# Redesigning a minibinder against a peptidyl-prolyl isomerase

The target was a peptidyl-prolyl cis-trans isomerase from Chitinophagaceae.

Target sequence: MKDFLLVAFLIIMFSSGCSKQETGCMPVKPEAEEPQIIAYASAHGINVTRHSSGIYYEIINSGSGETPAKGSTITVGYVGKLLSDKIFDQNTSYVRKLSDLNEGWQIGIPLIKKGGRIKLIIPSAYGYGCNPKKDGDDNVVIPGNSVLFFDVNLIDLK

Starting minibinder: SLIPEDEMRRRLQALVAAGEYDAAFDQYEDWIYQLPYIEQDHAAARLIAALSGLSEDEILIFVRQIRGLSKEQRRAAFREVVQ

Structure prediction before any mutation:
Amino acid sequence: MKDFLLVAFLIIMFSSGCSKQETGCMPVKPEAEEPQIIAYASAHGINVTRHSSGIYYEIINSGSGETPAKGSTITVGYVGKLLSDKIFDQNTSYVRKLSDLNEGWQIGIPLIKKGGRIKLIIPSAYGYGCNPKKDGDDNVVIPGNSVLFFDVNLIDLK
Amino acid sequence: SLIPEDEMRRRLQALVAAGEYDAAFDQYEDWIYQLPYIEQDHAAARLIAALSGLSEDEILIFVRQIRGLSKEQRRAAFREVVQ
């Protein structure tokens, strides 16, 4: 009883409380963020394609050989930016199982093969959602309802 | 240097078993915030699922819902879910 009912209770209370206060956490539907995505893509010379999921992408290099699956361990180099162009995350060589990464990556990375490069513009629902992402000192790093840009090199997969 | 996730999980489980919930929360958040942002939510879900016995999918929802709360409120929510 404690484990499931407590978590369900906390989820229900937090969800209901947040929606009633009209502050901070009101999710934005992906289609409402499309104008931002198109404007960012145009300003940066990115020729986006809309995926049926609602993420936007441009394949810079398709790569060759094996296509990653969600269970694949991938090696990536990447830069993650807010649409203000502020970098919030980057790595030159990061090794992780694709299923351990955010949902936008799980959709977008399989669009390329080993050695490929893809640019992703991810609606906030597939990123970090309406709650802001904070650092360890409680400073906001990614505001709520932020559309995210990633430039990803798929270096290797196993 | 970041300790491996398996070792962090074992340390957190030992702290929770000993009733040291504030120490567990502090070590958990310090470790999570050292990860790349692209991994933090799923890593948090794996660790708290192991501490609570709930599924990773349930905990992922929980982690995302409490993220906007103050640190003191997140600490209280963490204690409730692992206690």

Nothing here was tested at the bench: all structures and effects on binding were a model's predictions.

## The loop after helix 2 and its neighbors

We began with Y33N+E39Y, which ranked better and became the current lead. In the binder's loop, Glu39 had hydrogen-bonded to target Tyr94 and formed a salt bridge with Arg96. Tyr39 instead lay against both, and against Asp100. On helix 2, Asn33 kept the old tyrosine's contact with target Gly136 but lost Asp135, while binder Asp41 lost its salt bridge to target Lys133. A broad ring may suit the Tyr94 patch, though the two replacements shared the credit.

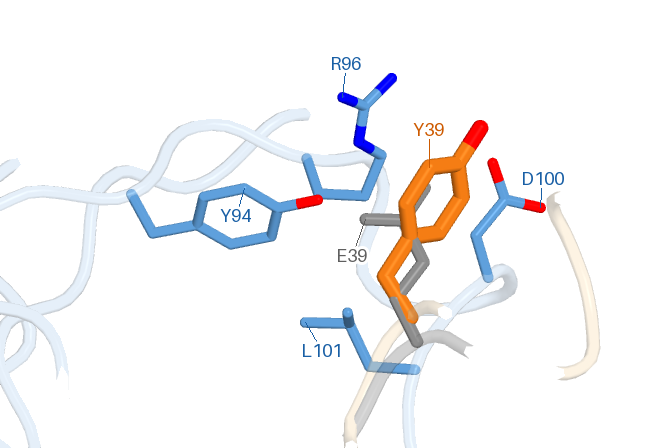
E39Y beside target Tyr94, Arg96, Asp100 and Leu101, with the old side chain gray, the new one orange and target residues blue. In every panel, a dashed line is a polar contact in that particular model; the text goes by what most predictions agree on, which may be fewer bonds.

Next door, I38Y was strongly disfavored by the calculation. Ile38 had nestled among target Tyr78, Leu101, Trp105 and Phe150, its backbone hydrogen-bonded to Asp89. With tyrosine, the model could not place the binder reliably. That greasy pocket probably lacked room for a long, rigid ring with a polar tip.

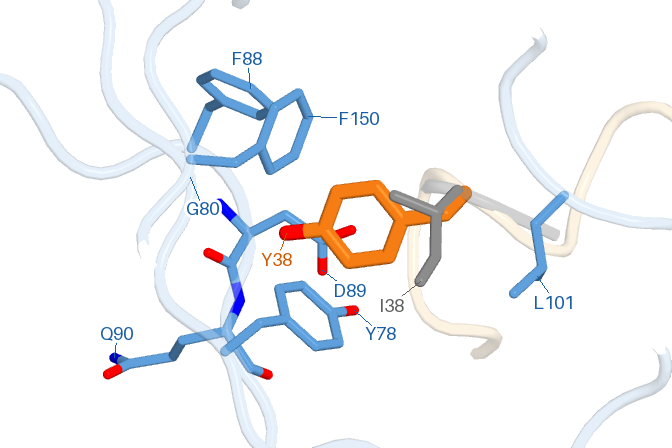
I38Y, overlaid on the earlier pose, among target Tyr78, Phe88, Asp89, Leu101 and Phe150.

With P36I+G68E, the modelled interface deteriorated sharply, leaving no trustworthy arrangement. Pro36 had rested on target Tyr94, and Gly68, in the loop after helix 4, had made a backbone hydrogen bond to target Lys134. Proline restrains a backbone and glycine permits unusual turns, so either loss could have reshaped a loop.

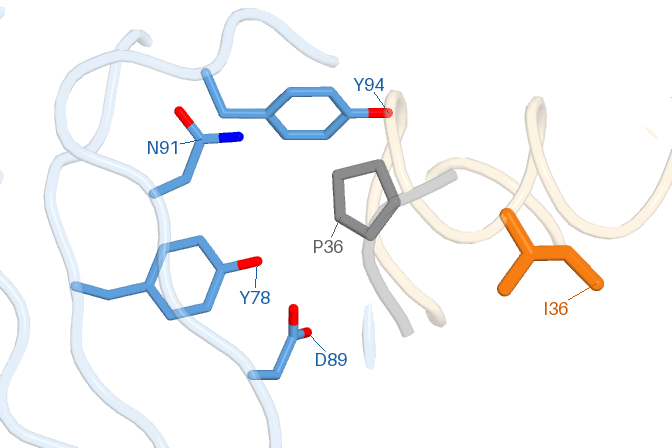
P36I, overlaid on the earlier pose, near target Tyr78, Asp89, Asn91 and Tyr94.

P36T+L69Q also ranked far worse and docked uncertainly. It removed the proline from target Tyr94 again, and put a polar side chain at Leu69, whose backbone had bonded to target Lys134. Suspicion of position 36 grew, but neither replacement was isolated.

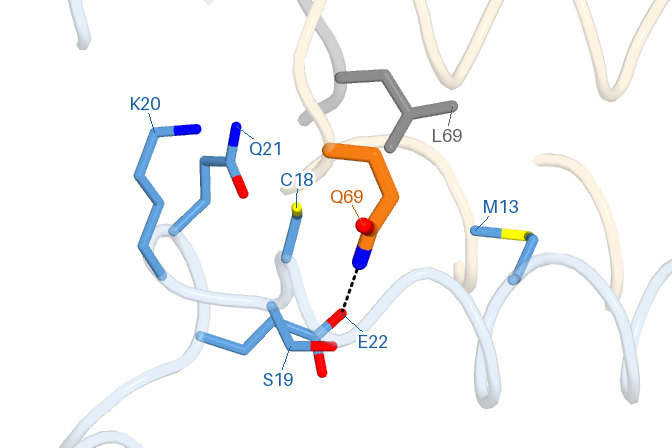
L69Q with target Met13, Cys18, Ser19, Lys20, Gln21 and Glu22.

The model judged Q40L+L69Y much less likely to bind and found no convincing complex. Gln40, on helix 3, had hydrogen-bonded to target Lys133, which a leucine side chain cannot do. Tyrosine also added bulk where Leu69's backbone had met target Lys134. Either could have been responsible.

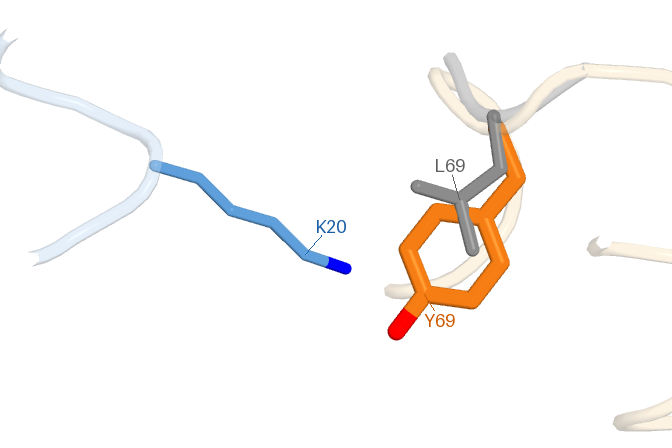
L69Y, overlaid on the earlier pose, near target Lys20.

## Helices 3, 4 and 5

R67P+R74F left the ranking essentially unchanged, so the current lead stayed. Arg67, on helix 4, had lain along target Tyr128, Asn131, Pro132 and Lys133, whereas proline only grazed Cys25 and Cys130. On helix 5, Phe74 made no lasting contact, giving up both a salt bridge to target Asp138 and an unfavorable proximity to Lys134. The binder shifted, and its Tyr37 picked up target Tyr128 and Ile142. Apparently neither arginine was indispensable.

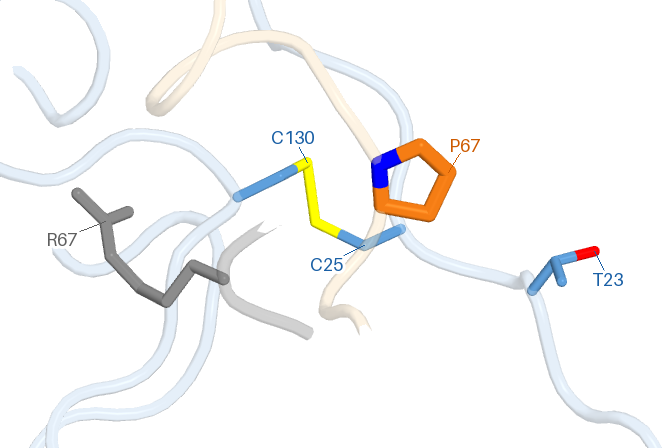
R67P near target Thr23, Cys25 and Cys130, with the old binder overlaid on the new pose.

H42R was predicted to bind worse. His42, on helix 3, had leaned on target Asp100 and hydrogen-bonded to its backbone. Arginine kept only the touch and formed no salt bridge, despite its opposite charge. Its length may have been awkward here.

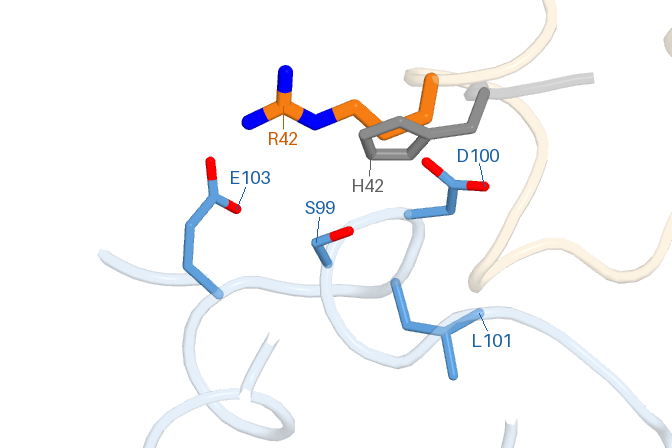
H42R beside target Ser99, Asp100, Leu101 and Glu103.

R64Q+R74K ranked far worse, with no dependable placement. Arg64, on helix 4, had paired with target Glu103 and made a backbone hydrogen bond to Asn131. Glutamine removed its charge, while lysine preserved the charge facing target Asp138. Because position 74 had tolerated phenylalanine in another pairing, Gln64 was the likelier cause, though unproven.

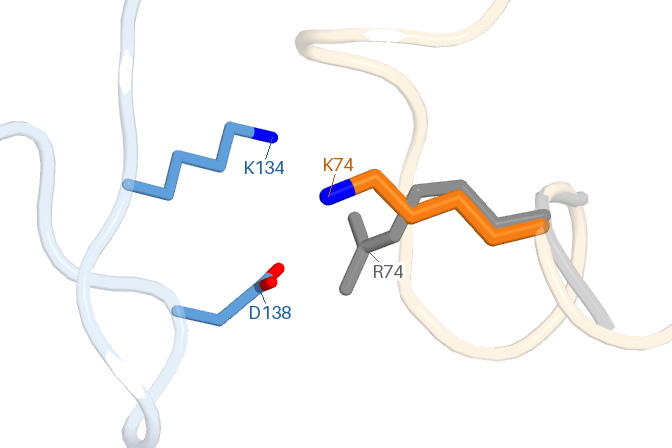
R74K, overlaid on the earlier pose, near target Lys134 and Asp138.

## Around target Phe88 and Asp100

The calculation disfavored Y37V+Y39E. Binder Tyr37 had spanned target Phe88, Asp89, Lys133 and Val141. Valine kept the backbone hydrogen bonds to Asp89 and Tyr128 but packed only against Phe88 and Tyr128. Glu39 recovered its polar links to target Tyr94 and Arg96. These evidently did not make up for what was lost, plausibly the broad coverage of two rings.

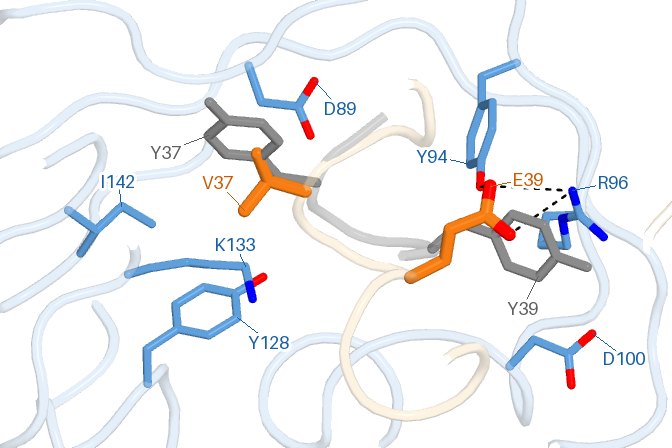
Y37V+Y39E with target Asp89, Tyr94, Arg96, Asp100, Tyr128, Lys133 and Ile142.

H42V improved the modelled interface and became the current lead. Valine still touched target Asp100 but gave up the histidine's hydrogen bond, and binder Arg64 lost its salt bridge to target Glu103. The contacts alone did not explain the gain. Taken with H42R, it suggested that compact size mattered more here than polar bonding.

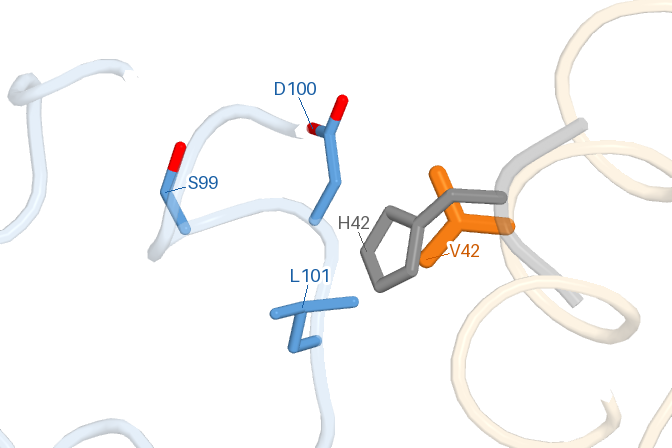
H42V beside target Ser99, Asp100 and Leu101.

## The two loops and the flanking helices

G68W+V82D was predicted to bind far worse, and its position on the target was uncertain. Val82, on helix 5, had made no persistent target contact, whereas Gly68's backbone had bonded to target Lys134. Tryptophan may have crowded that turn, although Asp82 could have disturbed the binder's own fold.

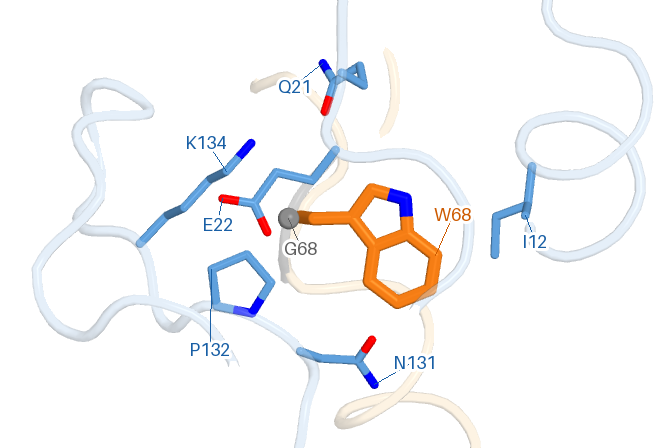
G68W with target Ile12, Gln21, Glu22, Asn131, Pro132 and Lys134.

D41V+E58D ranked much worse, yielding no credible complex. Asp41, on helix 3, had only brushed target Tyr128, and Glu58, on helix 4, had rested against target Phe4. Such modest contacts hardly explained the drop. Valine and aspartate are both relatively poor helix formers, which may have contributed.

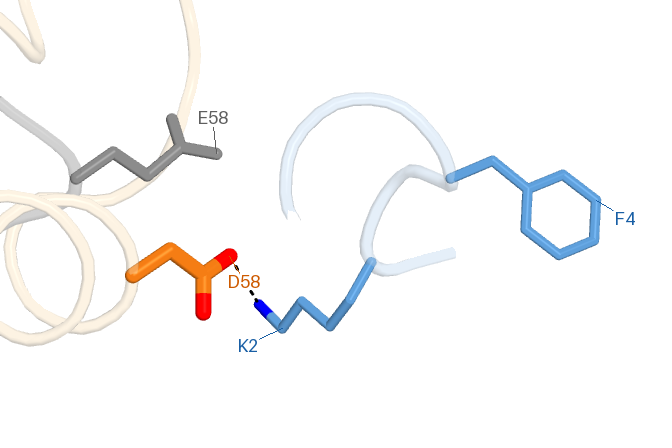
E58D near target Lys2 and Phe4.

The calculation heavily disfavored P36K+K71Y and settled on no reliable pose. Lys71, on helix 5, had scarcely reached target Asp138, while a flexible lysine now replaced the proline on target Tyr94. Threonine, isoleucine and lysine at position 36 had all accompanied steep drops, pointing to proline's shape, though each came with another replacement.

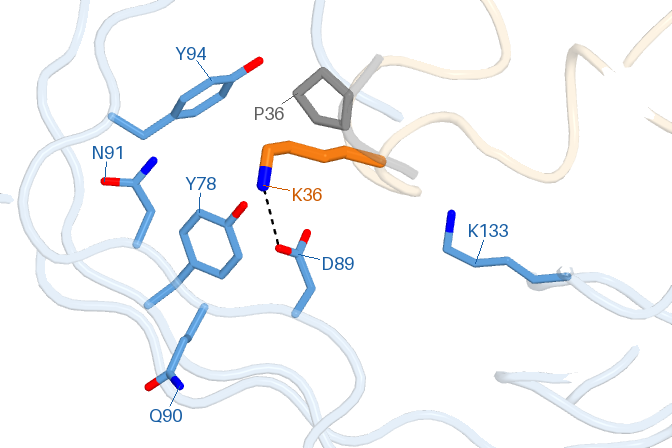
P36K among target Tyr78, Asp89, Gln90, Asn91, Tyr94 and Lys133.

With Y39F+R46E, the binder was far less likely to bind, by the model. Phe39 kept target Tyr94 and Arg96 but traded Asp100 for Tyr78 and Leu101, while binder Ile38 lost touch with Tyr94 and Leu101. On helix 3, Arg46 had paired with target Asp100 while sitting near the like-charged Arg96, and glutamate reversed both relationships. Binder Asp41 regained its salt bridge to target Lys133. The charge reversal or the loosened pocket packing could have caused the drop.

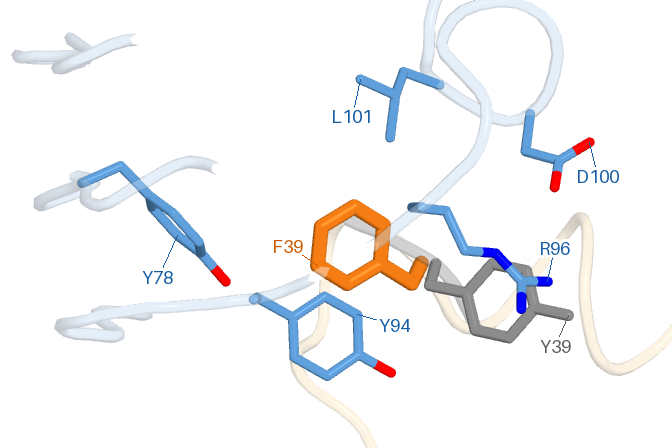
Y39F with target Tyr78, Tyr94, Arg96, Asp100 and Leu101.

Y37K ranked far worse on its own, and the model could no longer dock it with confidence. Lysine removed the ring lying across target Phe88 and Val141 and introduced a positive charge near Lys133. Together with the valine mutant, this suggested a preference for a broad, uncharged side chain.

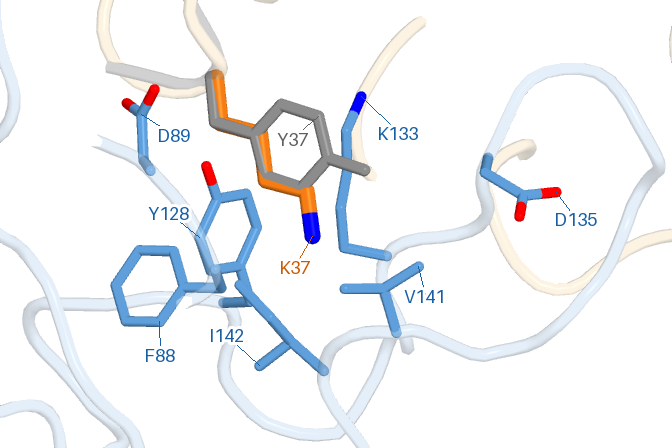
Y37K, overlaid on the earlier pose, among target Phe88, Asp89, Tyr128, Lys133, Asp135, Val141 and Ile142.

R67N+L69I was favored by the calculation and became the current lead. Arg67 had hydrogen-bonded to the backbone of target Tyr128 and Asn131, but the shorter asparagine simply rested against Lys133. Ile69 lost the backbone bond to target Lys134 and made only glancing contacts. Meanwhile, binder Gly68 gained a backbone-to-backbone bond with target Pro132, Gln40 packed against Lys133, and Asp41 formed a salt bridge with it. Removing a positive charge near that lysine may have helped, though the proline mutant had done so without gain, and neither replacement was tested alone.

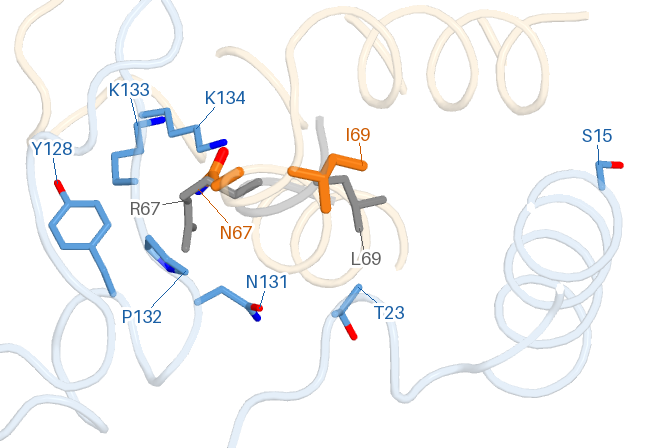
R67N+L69I with target Ser15, Thr23, Tyr128, Asn131, Pro132, Lys133 and Lys134.

## What this target wants

The best design carried Y33N+E39Y+H42V+R67N+L69I. It ranked far better than the start, with a confidently predicted interface.

Final sequence: SLIPEDEMRRRLQALVAAGEYDAAFDQYEDWINQLPYIYQDVAAARLIAALSGLSEDEILIFVRQINGISKEQRRAAFREVVQ

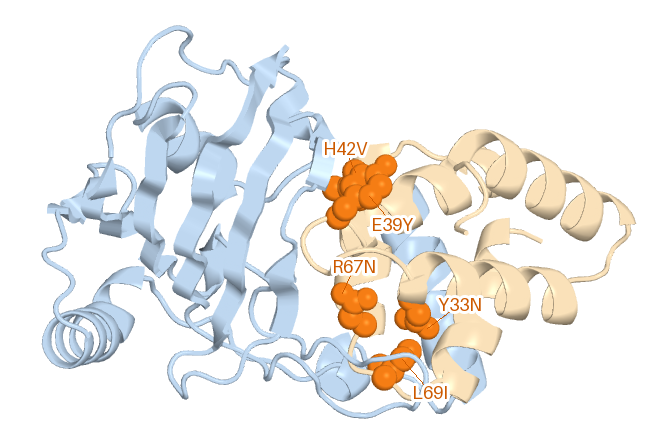
The final complex, with the target pale blue, the binder pale orange and side chains differing from the start shown as orange spheres.

The predictions favored an interface centered on binder residues 36 to 39. Ile38 supplied a branched hydrophobic side chain for the pocket of target Tyr78, Leu101, Trp105 and Phe150, and Tyr37 a broad ring over target Phe88 and Val141. Both hydrogen-bonded through their backbones to target Asp89. Less certainly, the model preferred proline at 36 and tyrosine at 39, both against target Tyr94.

Around that core, it favored compact Val42 and positive Arg46 beside target Asp100, with polar Gln40, acidic Asp41 and neutral Asn67 around target Lys133. Gly68 offered its backbone to target Pro132 and Lys134. Apart from position 42, these preferences rested on paired replacements.

The clearest things to avoid, by the calculation, were tyrosine at 38, lysine at 37 and arginine at 42. Replacing Pro36 or Gly68, removing the positive charge at 46 or 64, and placing glutamine or tyrosine at 69 also looked risky, although each was only ever tried alongside another change.